# Antibody substitutions against a bacterial bAvd-like domain-containing protein

The target was a bAvd-like domain-containing protein from bacteria.

Target sequence: MAFYTELPVYKDSYQLVLKVFEETKNFPREYKYTLGQDMKRDALHLLRCIYRANKHQNRVEHLEAFLDELELLKLEIRLCVEMKLISLKRQALLSELLTRIGKQVTGWRNASR

Starting antibody Fv, numbered sequentially along each chain: VH: QVQLVQSGAEVKKPGASVKVSCKASGYTFTRYEINWVRQAPRQGLEWMGMIFPRYNIIRYAQKFKDRVTMTRDTSTSTVYMELSSLRSEDTAVYYCARSRIVGFTRLNDYWGQGTLVTVSS VL: DIVMTQTPLSLSVTPGQPASISCRSSESLLYDFGYTFLYWYLHKPGQPPQLLIYLVSNRYSGVPDRFSGSGSGTDFTLKISRVEAEDVGVYYCMQSLHLSYTFGGGTKVEIK

Computed backbone of the complex, before any changes:
Amino acid sequence: MAFYTELPVYKDSYQLVLKVFEETKNFPREYKYTLGQDMKRDALHLLRCIYRANKHQNRVEHLEAFLDELELLKLEIRLCVEMKLISLKRQALLSELLTRIGKQVTGWRNASR
Amino acid sequence: QVQLVQSGAEVKKPGASVKVSCKASGYTFTRYEINWVRQAPRQGLEWMGMIFPRYNIIRYAQKFKDRVTMTRDTSTSTVYMELSSLRSEDTAVYYCARSRIVGFTRLNDYWGQGTLVTVSS
Amino acid sequence: DIVMTQTPLSLSVTPGQPASISCRSSESLLYDFGYTFLYWYLHKPGQPPQLLIYLVSNRYSGVPDRFSGSGSGTDFTLKISRVEAEDVGVYYCMQSLHLSYTFGGGTKVEIK
Repeated sequence: MAFYTELPVYKDSYQLVLKVFEETKNFPREYKYTLGQDMKRDALHLLRCIYRANKHQNRVEHLEAFLDELELLKLEIRLCVEMKLISLKRQALLSELLTRIGKQVTGWRNASR
Repeated sequence: QVQLVQSGAEVKKPGASVKVSCKASGYTFTRYEINWVRQAPRQGLEWMGMIFPRYNIIRYAQKFKDRVTMTRDTSTSTVYMELSSLRSEDTAVYYCARSRIVGFTRLNDYWGQGTLVTVSS
Repeated sequence: DIVMTQTPLSLSVTPGQPASISCRSSESLLYDFGYTFLYWYLHKPGQPPQLLIYLVSNRYSGVPDRFSGSGSGTDFTLKISRVEAEDVGVYYCMQSLHLSYTFGGGTKVEIK
């Protein structure tokens, strides 16, 4: 079992968390404590899922939970663009990271079966 | 098993309103968007709008913006589409569909069975 | 709204023969990073619409490999390499680049 903080998927997910906090910090009040707060929580939950998957024998369950949270976060980011809270350019940068994370977790889940 | 079950067929007179329900089960209702799409007998498919139940964020097609209202009830996992000022050309089968994100795009992965609304004088 | 134009309006195909359906958009559907927001749906009689192809060429889960999509910019094609009886229905292209999302007018595919 490798230290989870050394996993490429952990490093990428940590970068995603930092970007989500950066993007949400200046949301208007009407979104900051609803959508913005939830996005930060959803992103942090990704790190917890990696920790649990690396630690536990029931990896598939935790990796599937990760993928479910990732899908929700993707939707939240798309909504931010549509409501003009995040620019299209910033969404594009997040999308590259999200795609890489999704591929890594899917591969890990498939290998854990 | 993801399932979307719609309310039954309705017959309406011109000028009336209709409210179609779509009850979701087999997944976490608040984590996915629901779309409404209709098909009239001599027309193709038309997208009417979508709702994200978690935040009650609703987007309407421009064509229907003034006549359509979408709502949801998170306690029953149900979305509603109400179309007002009905005309004969609103006779159609109305579908709800769950969407998910793949890459940057939405795709409709599960559909309701459809609700026939007939508008006749 | 983006207008989606399909041709032909209908096809009669001998079983086992290929079919080709064209879709043209009034604006480019190309988005940043090479994504093109073009989809193909099949609406069979008595059933809800079903997704066949997303992002121009990706087959949705469970869609047979006889279905293929191609194209770029404003011009797109759905091909069925060997039409089978279960392929009967109306095929629609659809764009999701701009709200309101719009469908093509449909192409009815029938068996001779």

All structures were computed, so every effect on binding is a prediction rather than a measurement.

## The heavy-chain loops against the target helices

The first mutant combined H:F52I and H:F104R (H: and L: mark the antibody's heavy and light chains, and target residues have no prefix). H:Phe52 had rested on Leu75 and Leu79, while H:Phe104 lay against Gln91 and Ser95 and made a backbone hydrogen bond to Arg78. Under these substitutions, predicted affinity went down relative to the parent, meaning the best design so far.

The pose shifted, and H:Ile52 reached only Leu79. H:Arg104 paired with Glu71 but sat near the like charge of Lys74. Elsewhere, H:Arg31 traded Glu69 and Leu72 for Asp42 and Glu76, H:Glu33 left Leu75, and H:Tyr55 picked up Leu79. The new salt bridges may not have repaid the lost packing, though neither substitution could be blamed alone.

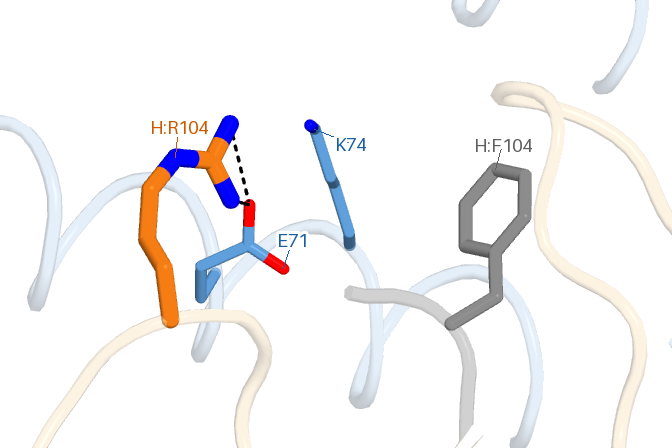
H:F104R near Glu71 and Lys74, with the old binder laid onto the new pose, the old side chain gray, the new one orange and target residues blue. In every panel, a dashed line is a polar contact in that particular model; only those that persist from model to model count as bonds in the text.

H:R100A shortened an arginine that only grazed Glu71. When it was introduced into the parent, modelled binding declined. The alanine made no lasting contact with the target. Even a loosely placed positive charge was probably useful beside that glutamate.

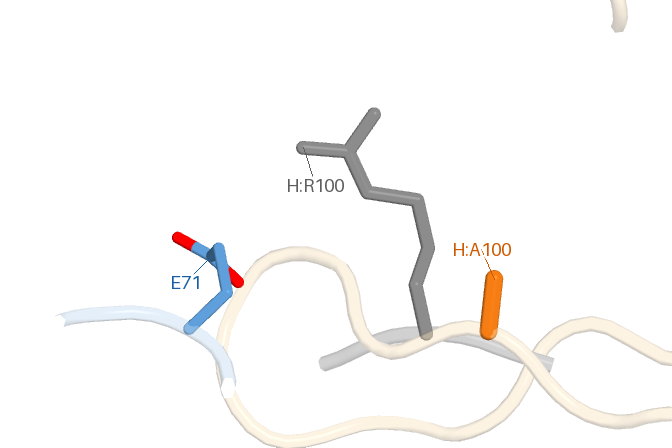
H:R100A beside the target's Glu71.

H:E33F and H:R59F together replaced a glutamate lying against Leu75 and an arginine just within reach of Glu82. This mutant's affinity was estimated to be far lower than the parent's. No reliable pose emerged, so contacts could not explain the drop. Two bulky rings in place of charged residues may have disrupted the fit.

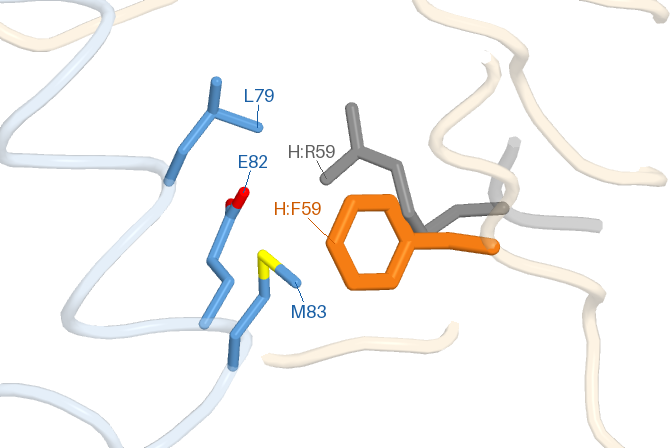
H:R59F with the target's Leu79, Glu82 and Met83.

H:R106E reversed the charge of an arginine that formed a salt bridge with Glu82 while sitting close to Arg78. With this substitution, affinity was expected to decrease sharply, and the antibody could not be placed with confidence. A glutamate might have suited Arg78, but it would also have repelled Glu82, and that pairing apparently mattered more.

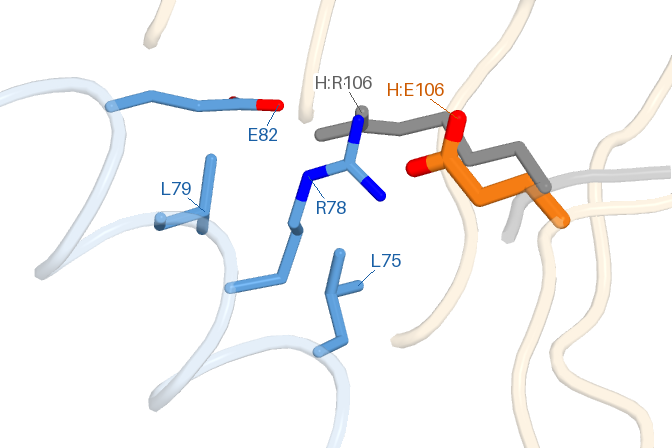
H:R106E laid onto the parent's pose, with the target's Leu75, Arg78, Leu79 and Glu82.

H:I101M changed an isoleucine nestled against Lys74, Leu75 and Arg78. There was reason to expect stronger binding, and this mutant became the parent. H:Met101 kept Leu75 and Arg78, exchanged Lys74 for Glu71, and added a backbone hydrogen bond to Glu71. Its longer, unbranched side chain probably let the loop settle more comfortably along the helix.

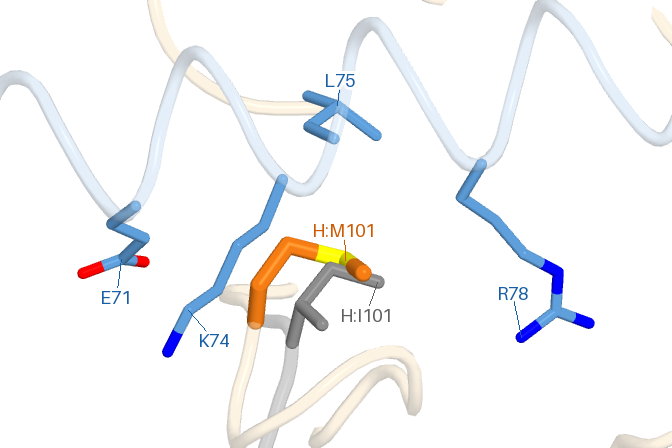
H:I101M among the target's Glu71, Lys74, Leu75 and Arg78.

## Around Arg78 and Ser95

The next mutant paired H:R106Y, at the arginine bridging to Glu82, with L:L97V, at a leucine that brushed Arg78. It showed much poorer predicted binding and gave no trustworthy pose. Tyrosine cannot form the salt bridge, which made H:R106Y the likelier cause, although the valine was never tested alone.

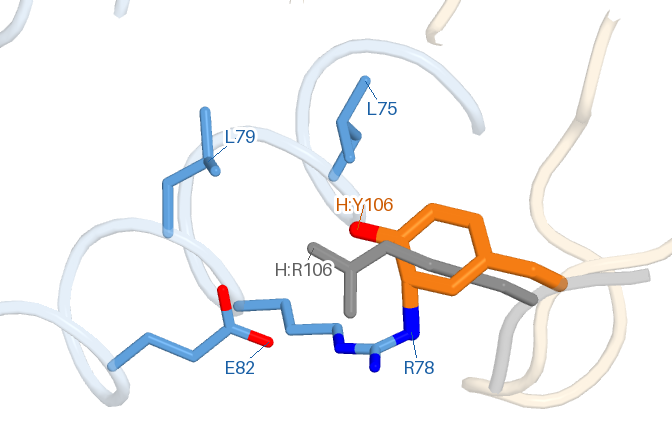
H:R106Y with the target's Leu75, Arg78, Leu79 and Glu82.

H:Y32H and L:F33D came together. H:Tyr32 had made only glancing contact with Glu71, whereas L:Phe33 lay on Ala92 and Ser95. Under this pair, computed affinity went up, and both were carried forward.

H:His32 remained at the fringe of Glu71, and L:Asp33 scarcely reached Ser95, so the contacts did not explain the gain. The light-chain ring appeared dispensable in this combination, but neither substitution could be given the credit.

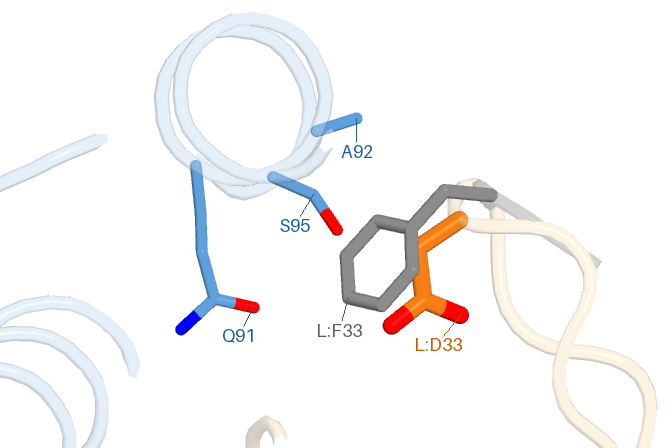
L:F33D near the target's Gln91, Ala92 and Ser95.

H:F104T removed a ring that, in the new parent, touched Lys74, Ile77, Gln91, Ser95 and Leu98, with its backbone hydrogen-bonded to Arg78. When the threonine was introduced, predicted binding held steady, and the parent was kept. H:Thr104 preserved the hydrogen bond but lost the packing, while H:Tyr55 gained contact with Thr34. The ring seemed to contribute less than its broad footprint suggested.

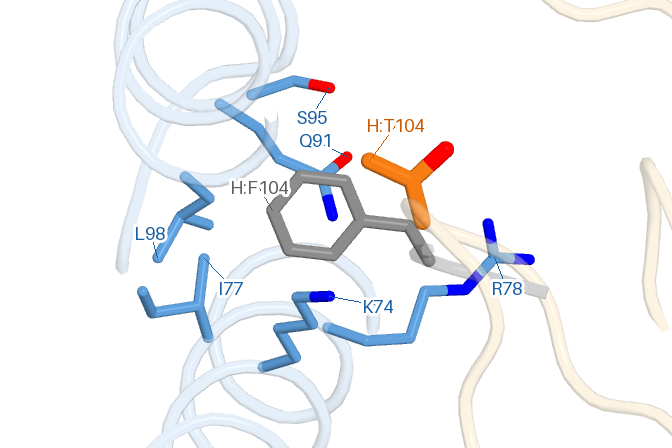
H:F104T with the target's Lys74, Ile77, Arg78, Gln91, Ser95 and Leu98.

H:F104L put an aliphatic side chain on the same patch. This mutant's affinity was estimated to be close to the parent's, so phenylalanine stayed. Leucine reproduced the ring's packing but lost the backbone hydrogen bond, and H:Tyr55 again reached Thr34. Taken with the threonine, this suggested that the position could give up either the packing or the hydrogen bond at little cost.

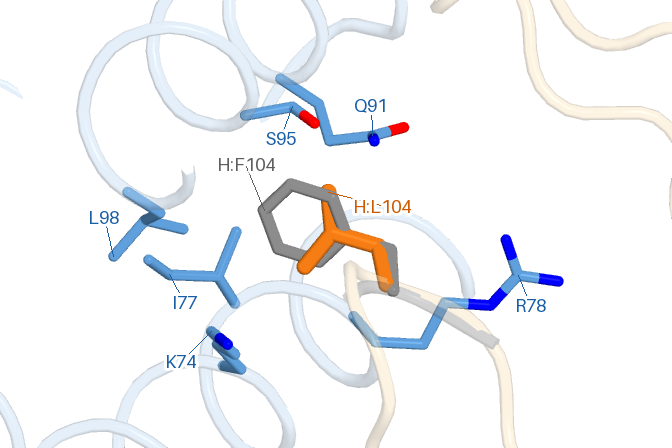
H:F104L with the target's Lys74, Ile77, Arg78, Gln91, Ser95 and Leu98.

## The surface around Glu82

H:R59P replaced an arginine that by now formed a salt bridge with Glu82. With proline there, affinity was expected to decrease. H:Pro59 had no persistent contact with the target. The lost charge pair was the simplest explanation, although proline could also have distorted the local backbone.

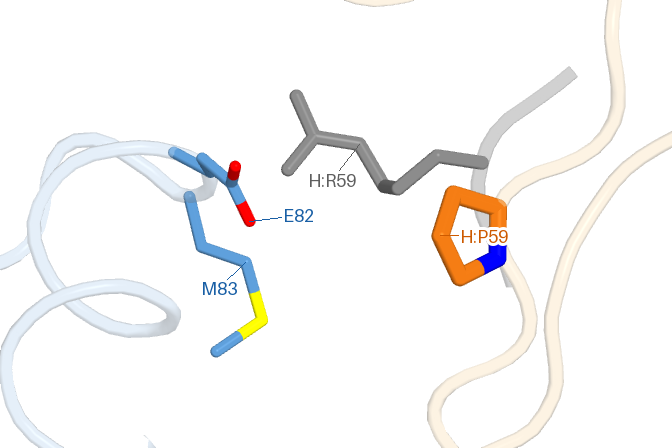
H:R59P near the target's Glu82 and Met83.

L:L99F enlarged a leucine that had no stable contact with the target. There was reason to expect that it strengthened binding, and it joined the parent. L:Phe99 lay against Glu82, the residue already held by H:Arg59 and H:Arg106. The ring probably spanned a gap that leucine could not, and even a glutamate offers methylene groups for such packing.

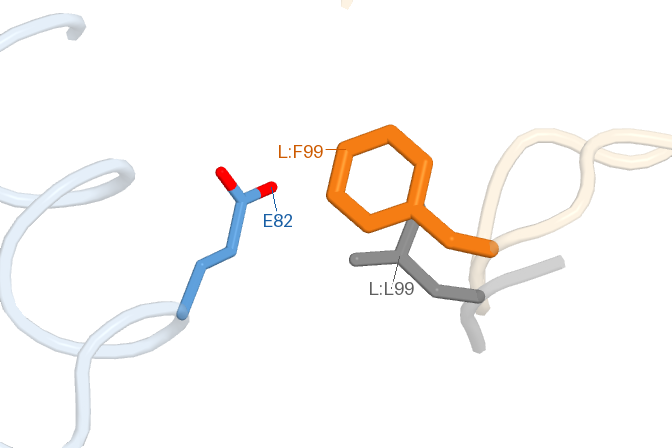
L:L99F beside the target's Glu82.

## Charged residues across the helical face

H:G103A added a methyl group to a glycine that skimmed Lys74. The mutant showed essentially unchanged binding in the model and was not carried forward. Alanine touched Lys74 just as lightly, while neighbouring H:Phe104 gained packing against Arg78. There seemed to be room for the methyl but little to gain from it.

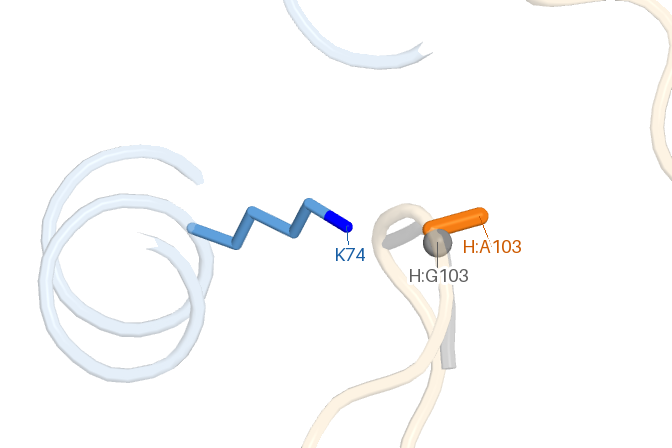
H:G103A beside the target's Lys74.

H:R100Q was combined with L:L97T. In this parent, H:Arg100 formed a salt bridge with Glu71, and the backbone of L:Leu97 hydrogen-bonded to Arg78. Under the two substitutions, predicted affinity went down.

H:Gln100 only grazed Glu71, and L:Thr97 made no consistent contact. H:Phe104 now leaned on Arg78 without its hydrogen bond, and L:Tyr31 lost both its hydrogen bond and its packing with Gln91. The result fitted the earlier hint from H:R100A that the positive charge mattered, but the light-chain change may have shared the blame.

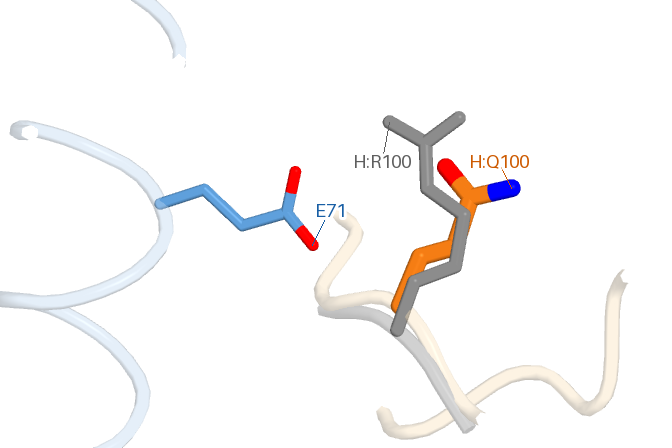
H:R100Q beside the target's Glu71.

H:R54H exchanged an arginine that paired with Glu76 but also lay close to Arg41. When it was introduced, computed binding held steady, and the parent stayed as it was. H:His54 hydrogen-bonded to Asp38 instead. That bond and relief from the nearby positive charge plausibly offset the lost salt bridge.

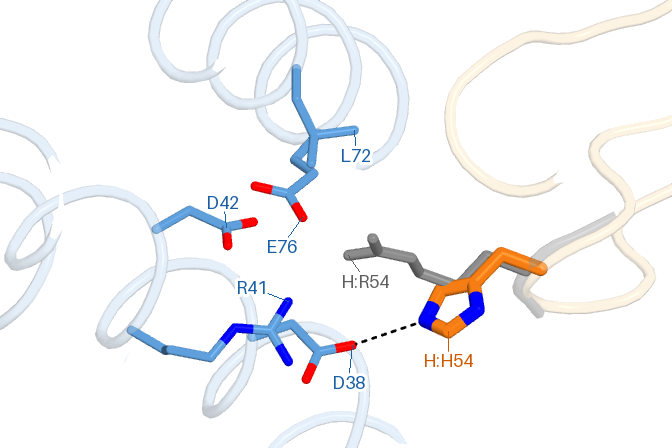
H:R54H among the target's Asp38, Arg41, Asp42, Leu72 and Glu76.

H:R106D placed a short acidic side chain where arginine had bridged to Glu82 beside Arg78. This mutant's affinity was estimated to be far below the parent's, and no dependable pose was found. Aspartate, glutamate and tyrosine all removed the positive charge facing Glu82, the likeliest common cause of their large drops.

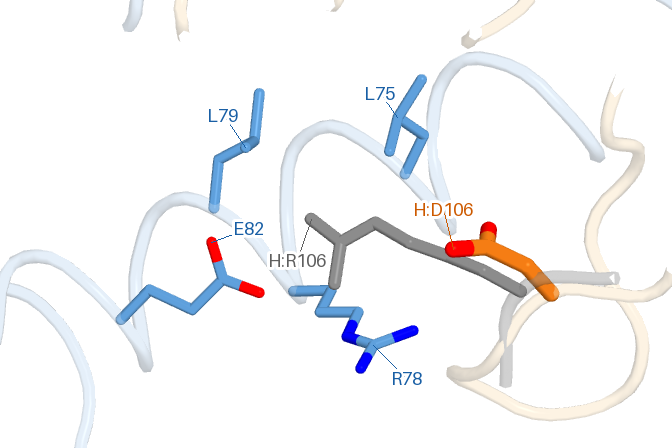
H:R106D with the target's Leu75, Arg78, Leu79 and Glu82.

## The interface as a whole

The best design carried H:Y32H, H:I101M, L:F33D and L:L99F. It was predicted to bind far better than the starting antibody, and its interface was modelled with confidence.

Final sequence: VH: QVQLVQSGAEVKKPGASVKVSCKASGYTFTRHEINWVRQAPRQGLEWMGMIFPRYNIIRYAQKFKDRVTMTRDTSTSTVYMELSSLRSEDTAVYYCARSRMVGFTRLNDYWGQGTLVTVSS VL: DIVMTQTPLSLSVTPGQPASISCRSSESLLYDDGYTFLYWYLHKPGQPPQLLIYLVSNRYSGVPDRFSGSGSGTDFTLKISRVEAEDVGVYYCMQSLHFSYTFGGGTKVEIK

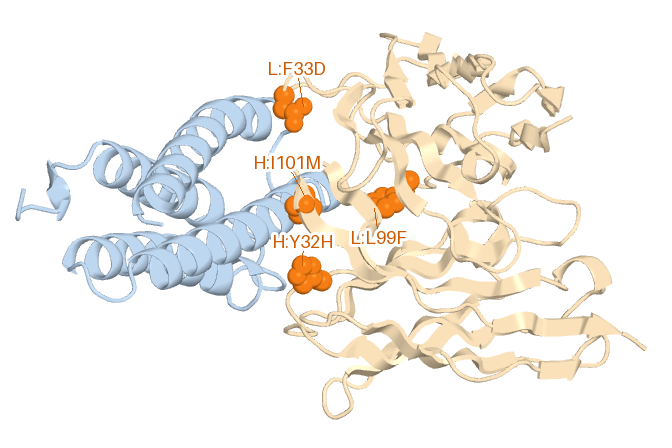
The final complex, with the target pale blue, the binder pale orange and the side chains that differ from the start as orange spheres.

The predictions favored positive charges facing the target's glutamates: above all H:Arg106 at Glu82, supported by H:Arg59 there and H:Arg100 at Glu71. They also favored a flexible hydrophobic residue, H:Met101, along Leu75 and an aromatic one, L:Phe99, against Glu82. H:Phe52 and H:Ile57 covered the nonpolar strip of Leu75, Leu79 and Met83, H:Tyr55 and L:Tyr31 hydrogen-bonded to Asp38 and Gln91, and backbone groups from both chains held Arg78, though the separate worth of these contacts was not established.

The models tolerated histidine for H:Arg54, alanine for H:Gly103, and leucine or threonine for H:Phe104, while H:His32 and L:Asp33 were supported only as a pair. They argued against the combinations H:F52I with H:F104R and H:E33F with H:R59F, and most consistently against removing the arginines that faced Glu71 and Glu82.